# Design review: a nanobody against a cyclophilin-like domain

The target is a cyclophilin-like domain-containing protein from Actinomycetes, possibly just one domain of it.

Target sequence: MNIRLTLNGHHVAATLNDSPTARDFAAQLPLTLSLRDFNQAEKIADLPRKLSTSGAPEGADQEVGDLAYYAPWNQLATYYRDAPYAVGLVPLGHMADGGAEQLATADEITIEAAP

Starting nanobody: EVQLVESGGGLVQAGGSLRLFCAASGFTSRIYIAAWLRQAPGKRREWVAMISSDGKTAYADSVKDRFTISRDNAKNTVSLQMNSLKPEDTAIYFCAADDDEGDYYISDFGHWGQGTQVTVSS

Backbone model:
């Protein structure tokens, strides 16, 4: 599923995977969320409701540009650097080239279905 | 020297209940956050439940409404009440905890128990 992010006033294309968790995330769109920096590698945002983790792996490791759901805290995690394996982390998708650079300095993200 | 010790595991028939306990000692401050995890044979470890210092709880979908995490700050213990047990719940159950307010991922918690076996027979 194609989505559009807005970071620092810039539009960034991204794709969600075909998982039940990603579909549940898409059902909440559009969202505007405040971002917090974590570990100089990711931005995290609180989600308004818990997502289904049906069929999700026990955890994941993420790379630059990845979008993930951290189930224990019910948070969107978005990565501008590689991150090690974390239990409870569920892959959602990936943003297009240039998105990670915008993410690194962003304090807010708007997420919507792509036209 | 921080130690986490799990107890309460055992063999139980499907539909039954068990209560696990995690006793913590040696913390210089009280537990900030605690979690239960489990690992079935041949599978990776998965999170089960989490509880914060203010009592906020979270549960994996597979155990929601059947398991209840709780904590007793006076005794420095964390418990997991497991009801309506299924054969799929068979695993080694681990307690993990941290007294560092900055830790976010359960995988980064500083202290882990050795685990207690739970076996659910059909």
């Amino acid at each position: 599923m194609n989505i559009r992010l807005t970071l620092n006033g810039h539009h960034v294309a991204a794709t969600l995977n075909d998982s039940p968790t990603a579909r549940d995330f898409a059902a909440q769109l559009p969202l505007t969320l405040s971002l917090r920096d974590f570990n100089q590698a990711e931005k995290i945002a609180d989600l308004p409701r818990k997502l289904s983790t049906s069929g999700a792996p026990e955890g994941a490791d993420q790379e630059v540009g990845d979008l993930a759901y951290y189930a224990p805290w019910n948070q969107l995690a978005t990565y501008y650097r590689d991150a090690p394996y974390a239990v409870g982390l569920v892959p959602l998708g990936h943003m297009a080239d240039g998105g990670a650079e915008q993410l690194a300095t962003a304090d807010e993200i708007t997420i919507e279905a792509a036209p | 020297e921080v130690q986490l010790v799990e107890s309460g595991g055992g063999l139980v028939q499907a539909g039954g209940s068990l209560r696990l306990f995690c006793a913590a000692s040696g913390f210089t401050s009280r537990i900030y956050i605690a979690a239960w995890l489990r690992q079935a044979p041949g599978k990776r470890r998965e999170w089960v439940a989490m509880i914060s210092s203010d009592g906020k709880t979270a549960y994996a979908d597979s155990v929601k409404d059947r398991f209840t995490i709780s904590r007793d700050n006076a005794k420095n213990t964390v418990s997991l009440q497991m009801n309506s047990l299924k054969p799929e719940d068979t695993a080694i159950y681990f307690c993990a905890a941290d007294d560092d307010e900055g830790d976010y991922y359960i995988s980064d918690f500083g202290h882990w128990g050795q685990g207690t076996q739970v076996t659910v027979s059909s």

All structures and binding effects here are model predictions, not experimental findings. Residues are numbered sequentially along each chain, without an antibody numbering scheme.

The site combines target strand residues, including Phe38, Glu42 and Tyr70, with loops carrying Pro72, Trp73 and Val87. In the binder's CDR3, Tyr104 and Tyr105 lie against the strands, while Ile106 and Ser107 hydrogen-bond to target Tyr70 and Val87, respectively. Binder Ile33, Trp47, Met50 and Ala58 gather around the Pro72 loop. Elsewhere, framework Asp61 meets target Lys50 and Thr53, and framework Arg44 rests against target Glu58 and Tyr85.

Each variant is built on and compared with the parent sequence, meaning the best design so far. Substitutions are always in the binder.

## Asp52, Asp58 and Leu104

Checked in silico, aspartate in place of both Ser52 and Ala58, with leucine in place of Tyr104, looks like a downgrade. No reliable binding pose emerges. Two negative charges near target Pro72 and Trp73 could be costly, as could losing the tyrosine's contacts with target Phe38 and Gln75.

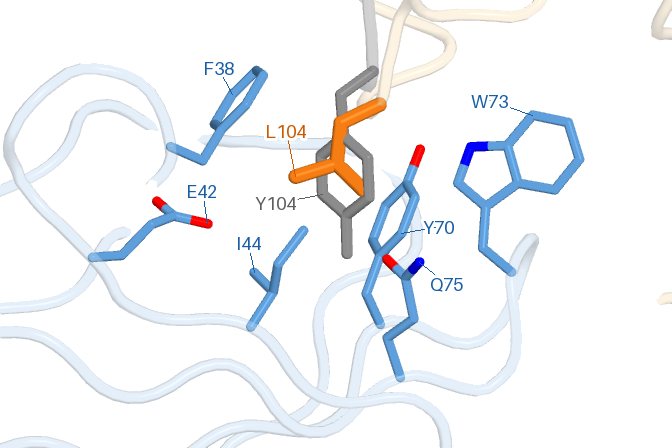
Leucine (orange) in place of Tyr104 (gray), with target residues including Phe38, Trp73 and Gln75 in blue. Each close-up shows one of several predicted models, with close polar atoms joined by dashes; the text follows the consensus of the predictions, so the two can differ.

## Arg105

With arginine in place of Tyr105, the interface is predicted to become stronger. The tyrosine hydrogen-bonds to target Glu42 and Tyr79. Arginine forms a salt bridge with Glu42 and still lies against target Phe38 and Tyr70. Its long, positively charged side chain seems suited to an acid flanked by aromatic rings. This variant becomes the parent sequence.

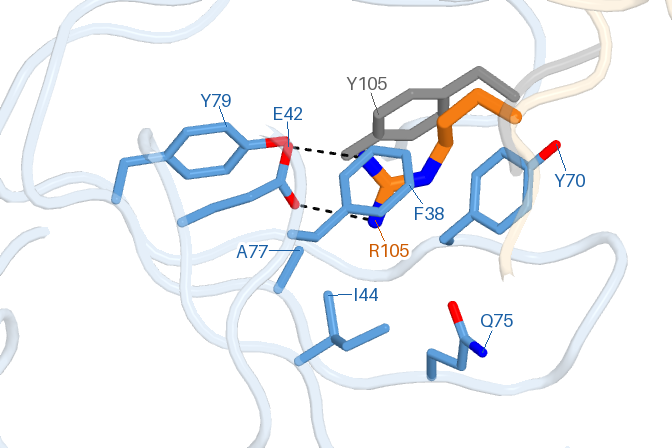
Arginine in place of Tyr105, with target Phe38, Glu42 and Tyr70.

## Asn58

With asparagine in place of Ala58, predicted affinity holds. Alanine's nonpolar contact with target Pro72 and Trp73 gives way to hydrogen bonds with target Lys50 and the backbone of Ala71 and Pro72. Binder Ser52 and Lys56 lose their packing against Trp73, perhaps offsetting the gain. The parent sequence stays.

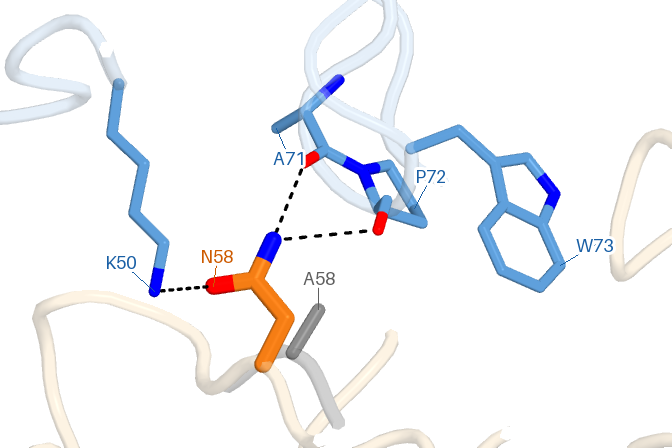
Asparagine in place of Ala58, with target Lys50, Ala71 and Pro72.

## Met52, Asp56 and Val107

With methionine in place of Ser52, aspartate in place of Lys56 and valine in place of Ser107, predicted affinity sinks far below the parent's. The complex cannot be modelled reliably. The first two original residues touch target Trp73, and Ser107 bonds to the target Val87 backbone, so either patch may suffer.

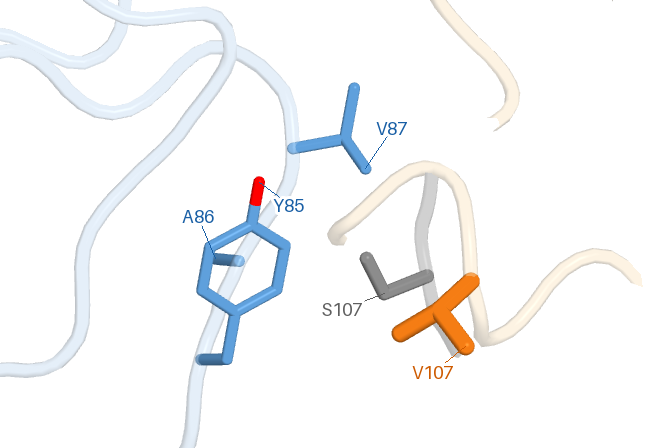
Valine in place of Ser107, with target Tyr85, Ala86 and Val87.

## Ser30, Tyr105 and Val106

Serine in place of Arg30, tyrosine in place of Arg105 and valine in place of Ile106 make predicted binding much weaker, leaving the pose uncertain. Arg30 has no consistent target contact. Likelier causes are losing the salt bridge to target Glu42 and shortening the side chain against target Pro72 and Val87.

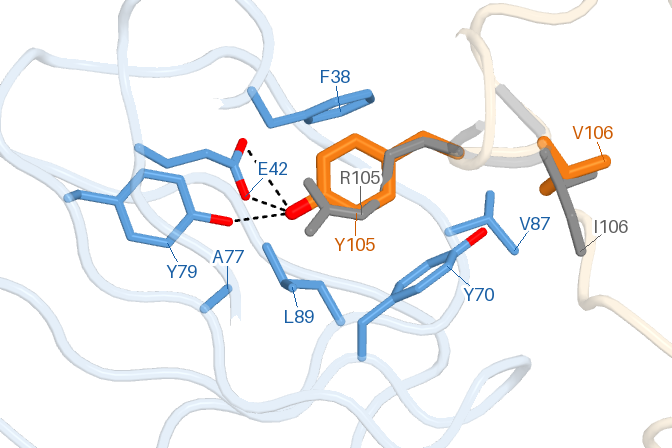
Tyrosine in place of Arg105 and valine in place of Ile106, with target Glu42 and Val87.

## Asp107

Carrying aspartate in place of Ser107, the binder is impaired in predicted binding relative to its parent. The hydrogen bond to the target Val87 backbone survives, but binder Leu37 loses its packing against Val87. Target Glu58 loses its contact with binder Arg44 and sits close to binder Glu46, suggesting charge repulsion.

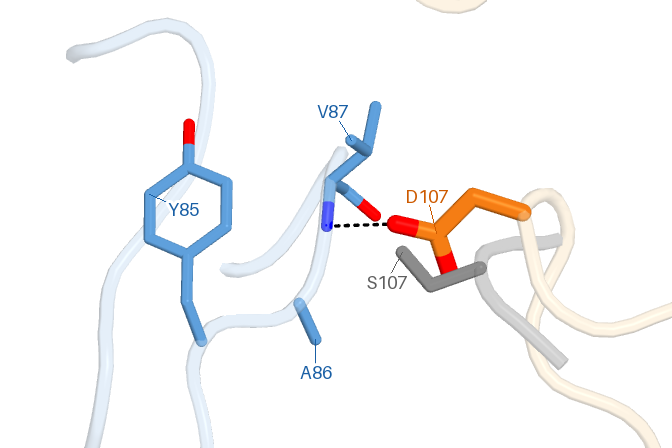
Aspartate in place of Ser107, with target Tyr85, Ala86 and Val87.

## Met104, Thr105 and Thr107

In silico, methionine in place of Tyr104, with threonine in place of both Arg105 and Ser107, looks like a severe downgrade. No dependable structure results. Tyr104 only grazes the target in the parent, so suspicion falls more on the lost charge beside target Glu42 or the added branching near target Val87.

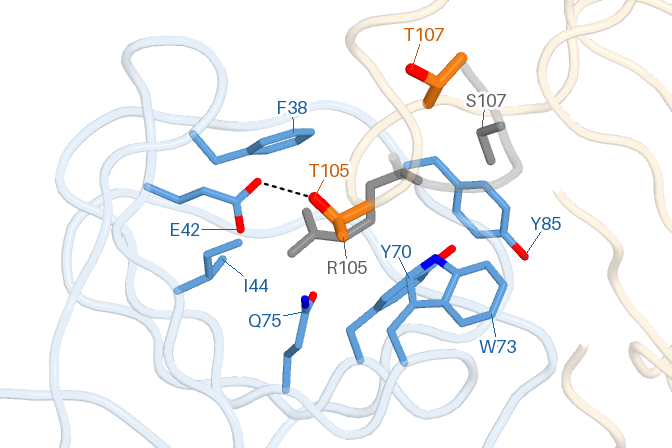
Threonine in place of both Arg105 and Ser107, with target Phe38, Glu42 and Tyr85.

## Tyr58, Ala107 and Ser108

With tyrosine in place of Ala58, alanine in place of Ser107 and serine in place of Asp108, the interface is expected to become far weaker. Its geometry is unresolved. Tyrosine may crowd target Pro72, and alanine has no hydroxyl to offer the target Val87 backbone. Asp108 has little contact to lose.

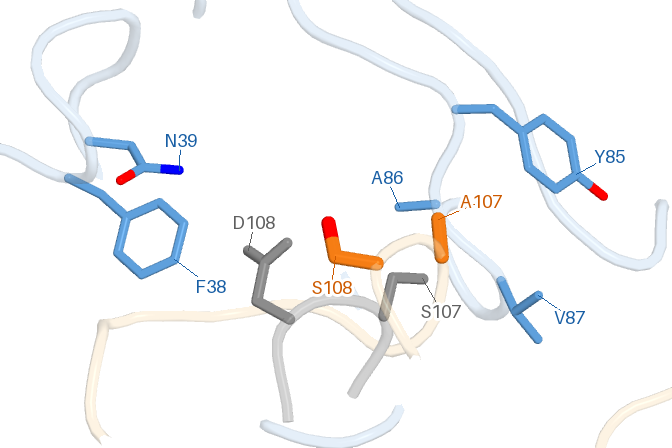
Alanine in place of Ser107 and serine in place of Asp108, with target Asn39 and Val87.

## Tyr106

After tyrosine is put in place of Ile106, computed affinity holds. Isoleucine touches target Pro72 and Val87 and bonds through its backbone to target Tyr70. Tyrosine instead meets a target patch including Phe38, Asn39 and Pro84, and hydrogen-bonds to Glu42. Binder Asp103 loses its salt bridge to target Arg36. The exchanges apparently balance, and the parent sequence stays.

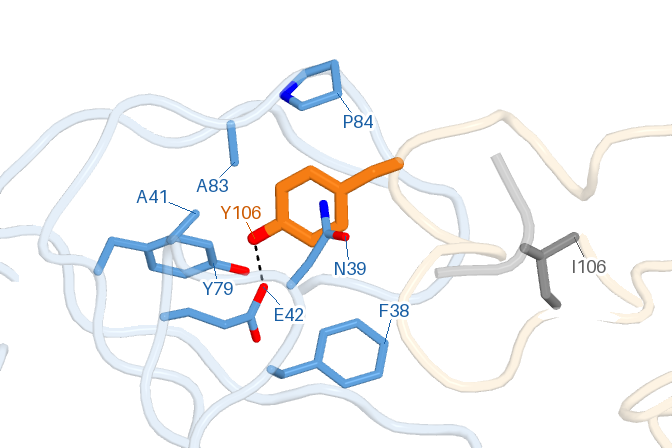
Tyrosine in place of Ile106, the old binder overlaid on the new pose, with target Phe38, Glu42 and Pro84.

## Leu104, Tyr105 and Pro108

With leucine in place of Tyr104, tyrosine in place of Arg105 and proline in place of Asp108, modelled affinity falls below the parent's. Position 105 keeps contact with target Phe38 but loses Tyr70 and the Glu42 salt bridge. The binder shifts, and its new bridge from Arg45 to target Glu58 apparently cannot compensate.

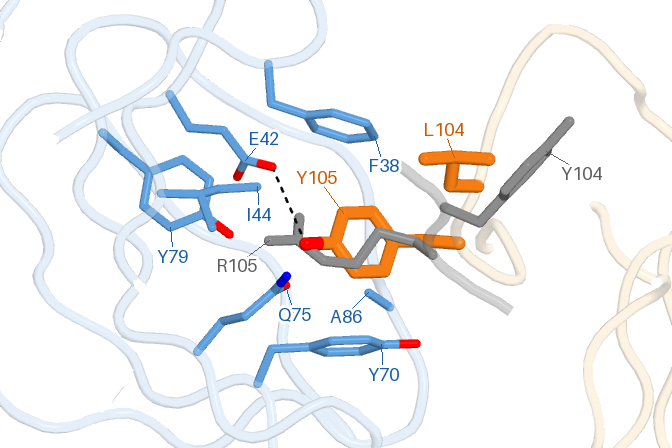
Tyrosine in place of Arg105 and leucine in place of Tyr104, with target Phe38 and Glu42.

## Tyr103, Tyr105 and Val106

Tyrosine in place of both Asp103 and Arg105, with valine in place of Ile106, makes predicted binding far weaker. The binder cannot be placed with confidence. Removing the charged partners of target Arg36 and Glu42 while trimming the side chain against target Val87 offers several possible causes.

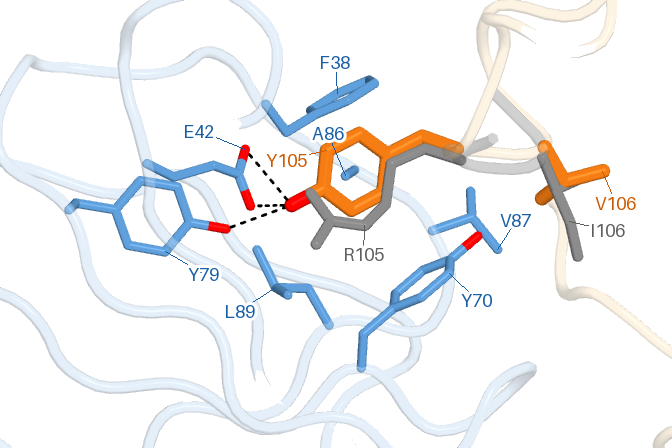
Tyrosine in place of Arg105 and valine in place of Ile106, with target Glu42, Tyr70 and Val87.

## Asn33, Phe50 and Lys105

Carrying asparagine in place of Ile33, phenylalanine in place of Met50 and lysine in place of Arg105, the binder is greatly impaired in predicted binding and has no clear pose. Lysine keeps the charge but lacks arginine's flat guanidinium group. The other substitutions both alter residues touching target Trp73, so lysine cannot be singled out.

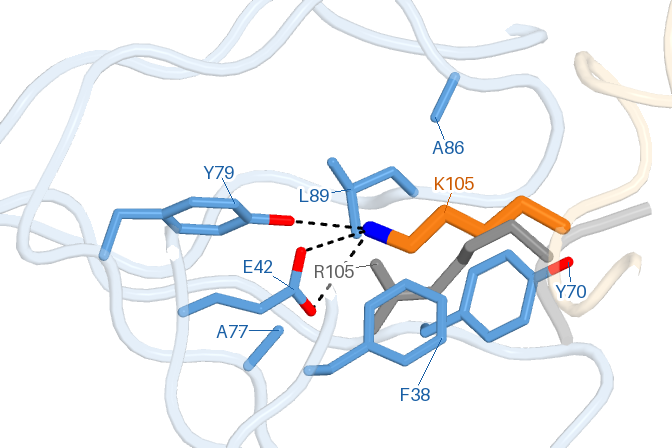
Lysine in place of Arg105, with target Phe38, Glu42 and Tyr70.

## Phe51, Leu58 and Met105

Checked computationally, phenylalanine in place of Ile51, leucine in place of Ala58 and methionine in place of Arg105 look like a major downgrade. No convincing complex appears. Methionine is long but cannot form a salt bridge with target Glu42, and the bulkier CDR2 residues may disturb the fit around target Pro72 and Trp73.

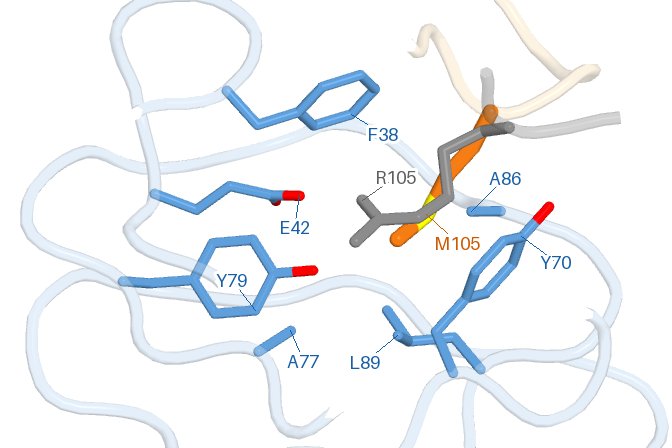
Methionine in place of Arg105, with target Phe38, Glu42 and Tyr70.

## Leu104

With leucine in place of Tyr104, the modelled interface becomes neither stronger nor weaker. Either residue only brushes target Phe38, Tyr70 and Trp73, suggesting that the ring is dispensable once Arg105 is present. Binder Lys56 and Ala58 lose their packing against Trp73 without evident cost. The parent sequence stays.

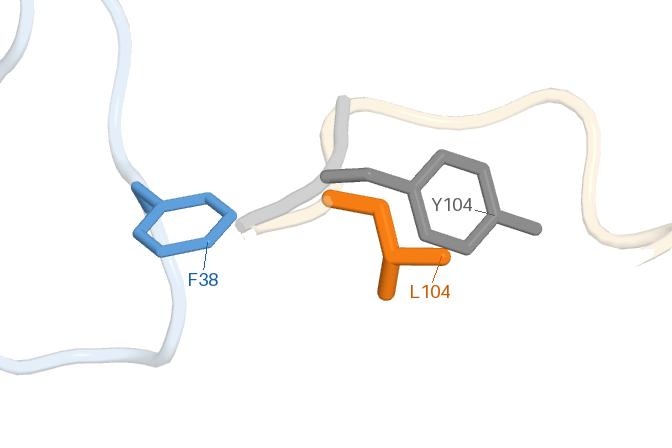
Leucine in place of Tyr104, with target Phe38.

## Phe58, Asn105 and Gly107

As a result of phenylalanine in place of Ala58, asparagine in place of Arg105 and glycine in place of Ser107, predicted affinity decreases sharply. Without a trustworthy pose, the candidate causes are added bulk at target Pro72, lost charge at target Glu42 and a missing hydroxyl at target Val87.

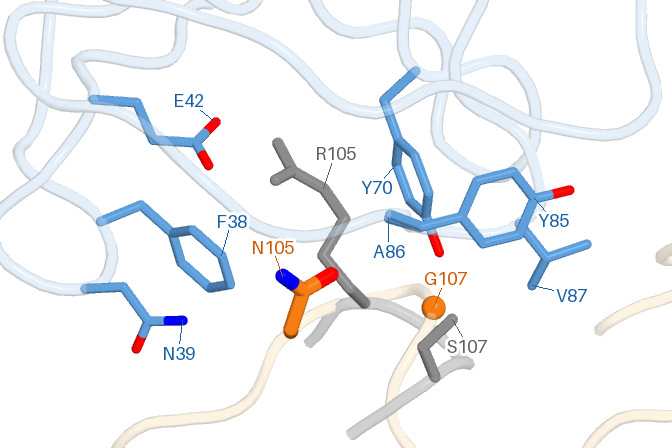
Asparagine in place of Arg105 and glycine in place of Ser107, overlaid on the parent's pose, with target Glu42 and Val87.

## Ile58

With isoleucine in place of Ala58, expected affinity drops far below the parent's. This substitution alone leaves the binder without a credible pose. Alanine fits against target Pro72 and Trp73, and the larger asparagine is tolerated, so the likely problem is branched, nonpolar bulk that cannot hydrogen-bond to the loop.

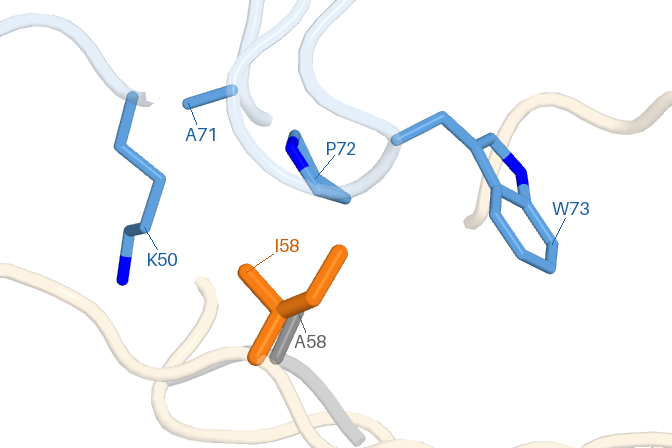
Isoleucine in place of Ala58, with target Lys50, Pro72 and Trp73.

## Leu50, Asn103 and Leu104

Leucine in place of both Met50 and Tyr104, with asparagine in place of Asp103, makes predicted binding stronger. Leu50 keeps methionine's contacts with target Pro72 and Trp73, and Leu104 remains peripheral. Asn103 gives up the salt bridge to target Arg36 and finds no lasting partner. These contacts do not explain the gain. All three substitutions enter the parent sequence.

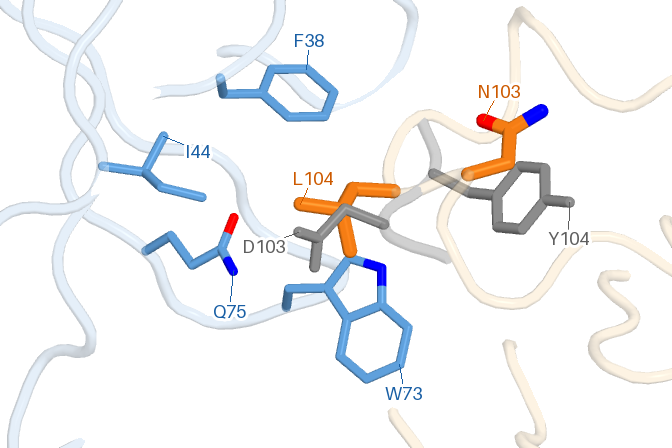
Asparagine in place of Asp103 and leucine in place of Tyr104, the old binder overlaid on the new pose, with target Phe38 and Trp73.

## Asn58, Arg59 and Arg104

Carrying asparagine in place of Ala58 and arginine in place of both Tyr59 and Leu104, the binder is improved in predicted binding. Alanine only skims target Pro72 in this parent, whereas Asn58 hydrogen-bonds to target Lys50 and the backbone of Ala71 and Pro72. Both arginines touch the target lightly, and binder Ile33 and Leu50 lose their packing against target Trp73. Asn58 alone is neutral in the earlier parent, so the gain may depend on the arginines or the changed background. All three are carried forward.

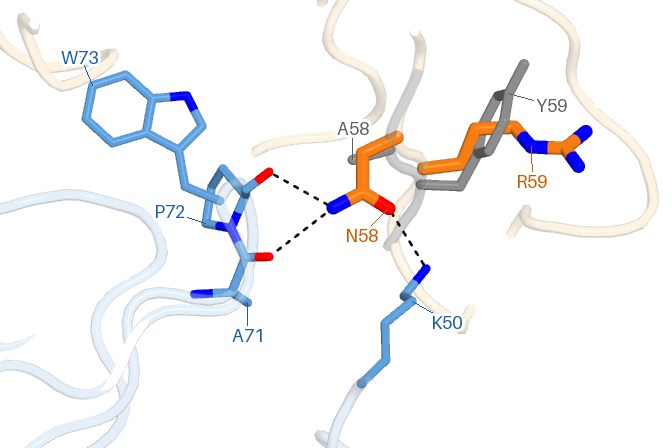
Asparagine in place of Ala58 and arginine in place of Tyr59, with target Lys50, Ala71 and Pro72.

## Met50, Val105 and Trp107

In silico, methionine in place of Leu50, valine in place of Arg105 and tryptophan in place of Ser107 look like a steep downgrade, with no well-defined pose. Earlier parents accommodate Met50. More plausibly, valine's inability to pair with target Glu42 or tryptophan's bulk near target Val87 is responsible.

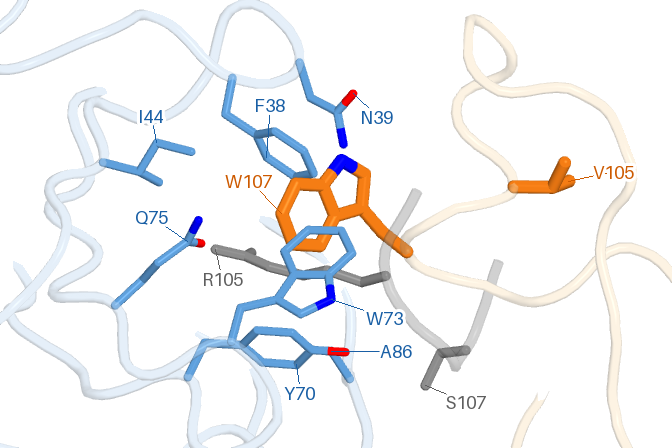
Valine in place of Arg105 and tryptophan in place of Ser107, overlaid on the parent's pose, with target Phe38, Tyr70 and Ala86.

## The resulting design and what the predictions favor

The best design overall is: EVQLVESGGGLVQAGGSLRLFCAASGFTSRIYIAAWLRQAPGKRREWVALISSDGKTNRADSVKDRFTISRDNAKNTVSLQMNSLKPEDTAIYFCAADDDEGNRRISDFGHWGQGTQVTVSS

It differs from the start by Leu50, Asn58, Arg59, Asn103, Arg104 and Arg105. Its predicted binding is far better, and its interface is modelled with moderate confidence.

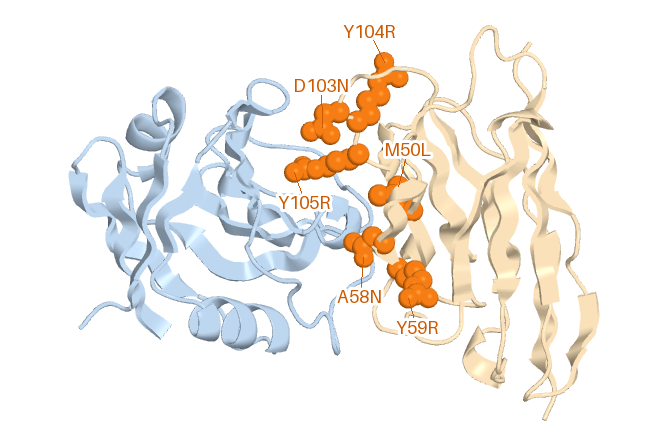
The final complex, with the target pale blue, the binder pale orange and side chains that differ from the start as orange spheres.

The predictions most clearly favor arginine at binder position 105, pairing with target Glu42 while lying against Phe38, Tyr70 and Trp73. It is the only gain isolated by a single substitution. Every variant that removes it fares worse, although each also changes other positions.

Next to it, Ile106 supplies nonpolar contact with target Pro72 and Val87, though tyrosine is tolerated through different contacts. Position 107 appears to suit a small, neutral hydrogen-bonding side chain, with serine engaging the target Val87 backbone. Position 104 is more permissive, and the salt bridge from position 103 seems dispensable.

At the target's Pro72 loop, the predictions favor leucine or methionine at binder position 50 and alanine or hydrogen-bonding asparagine at 58. Framework Leu37, Arg44, Glu46, Trp47 and Asp61 complete the interface, but alternatives there are untested. The changes to avoid are bulky hydrophobic residues at 58, aspartate at 107 and loss of arginine at 105.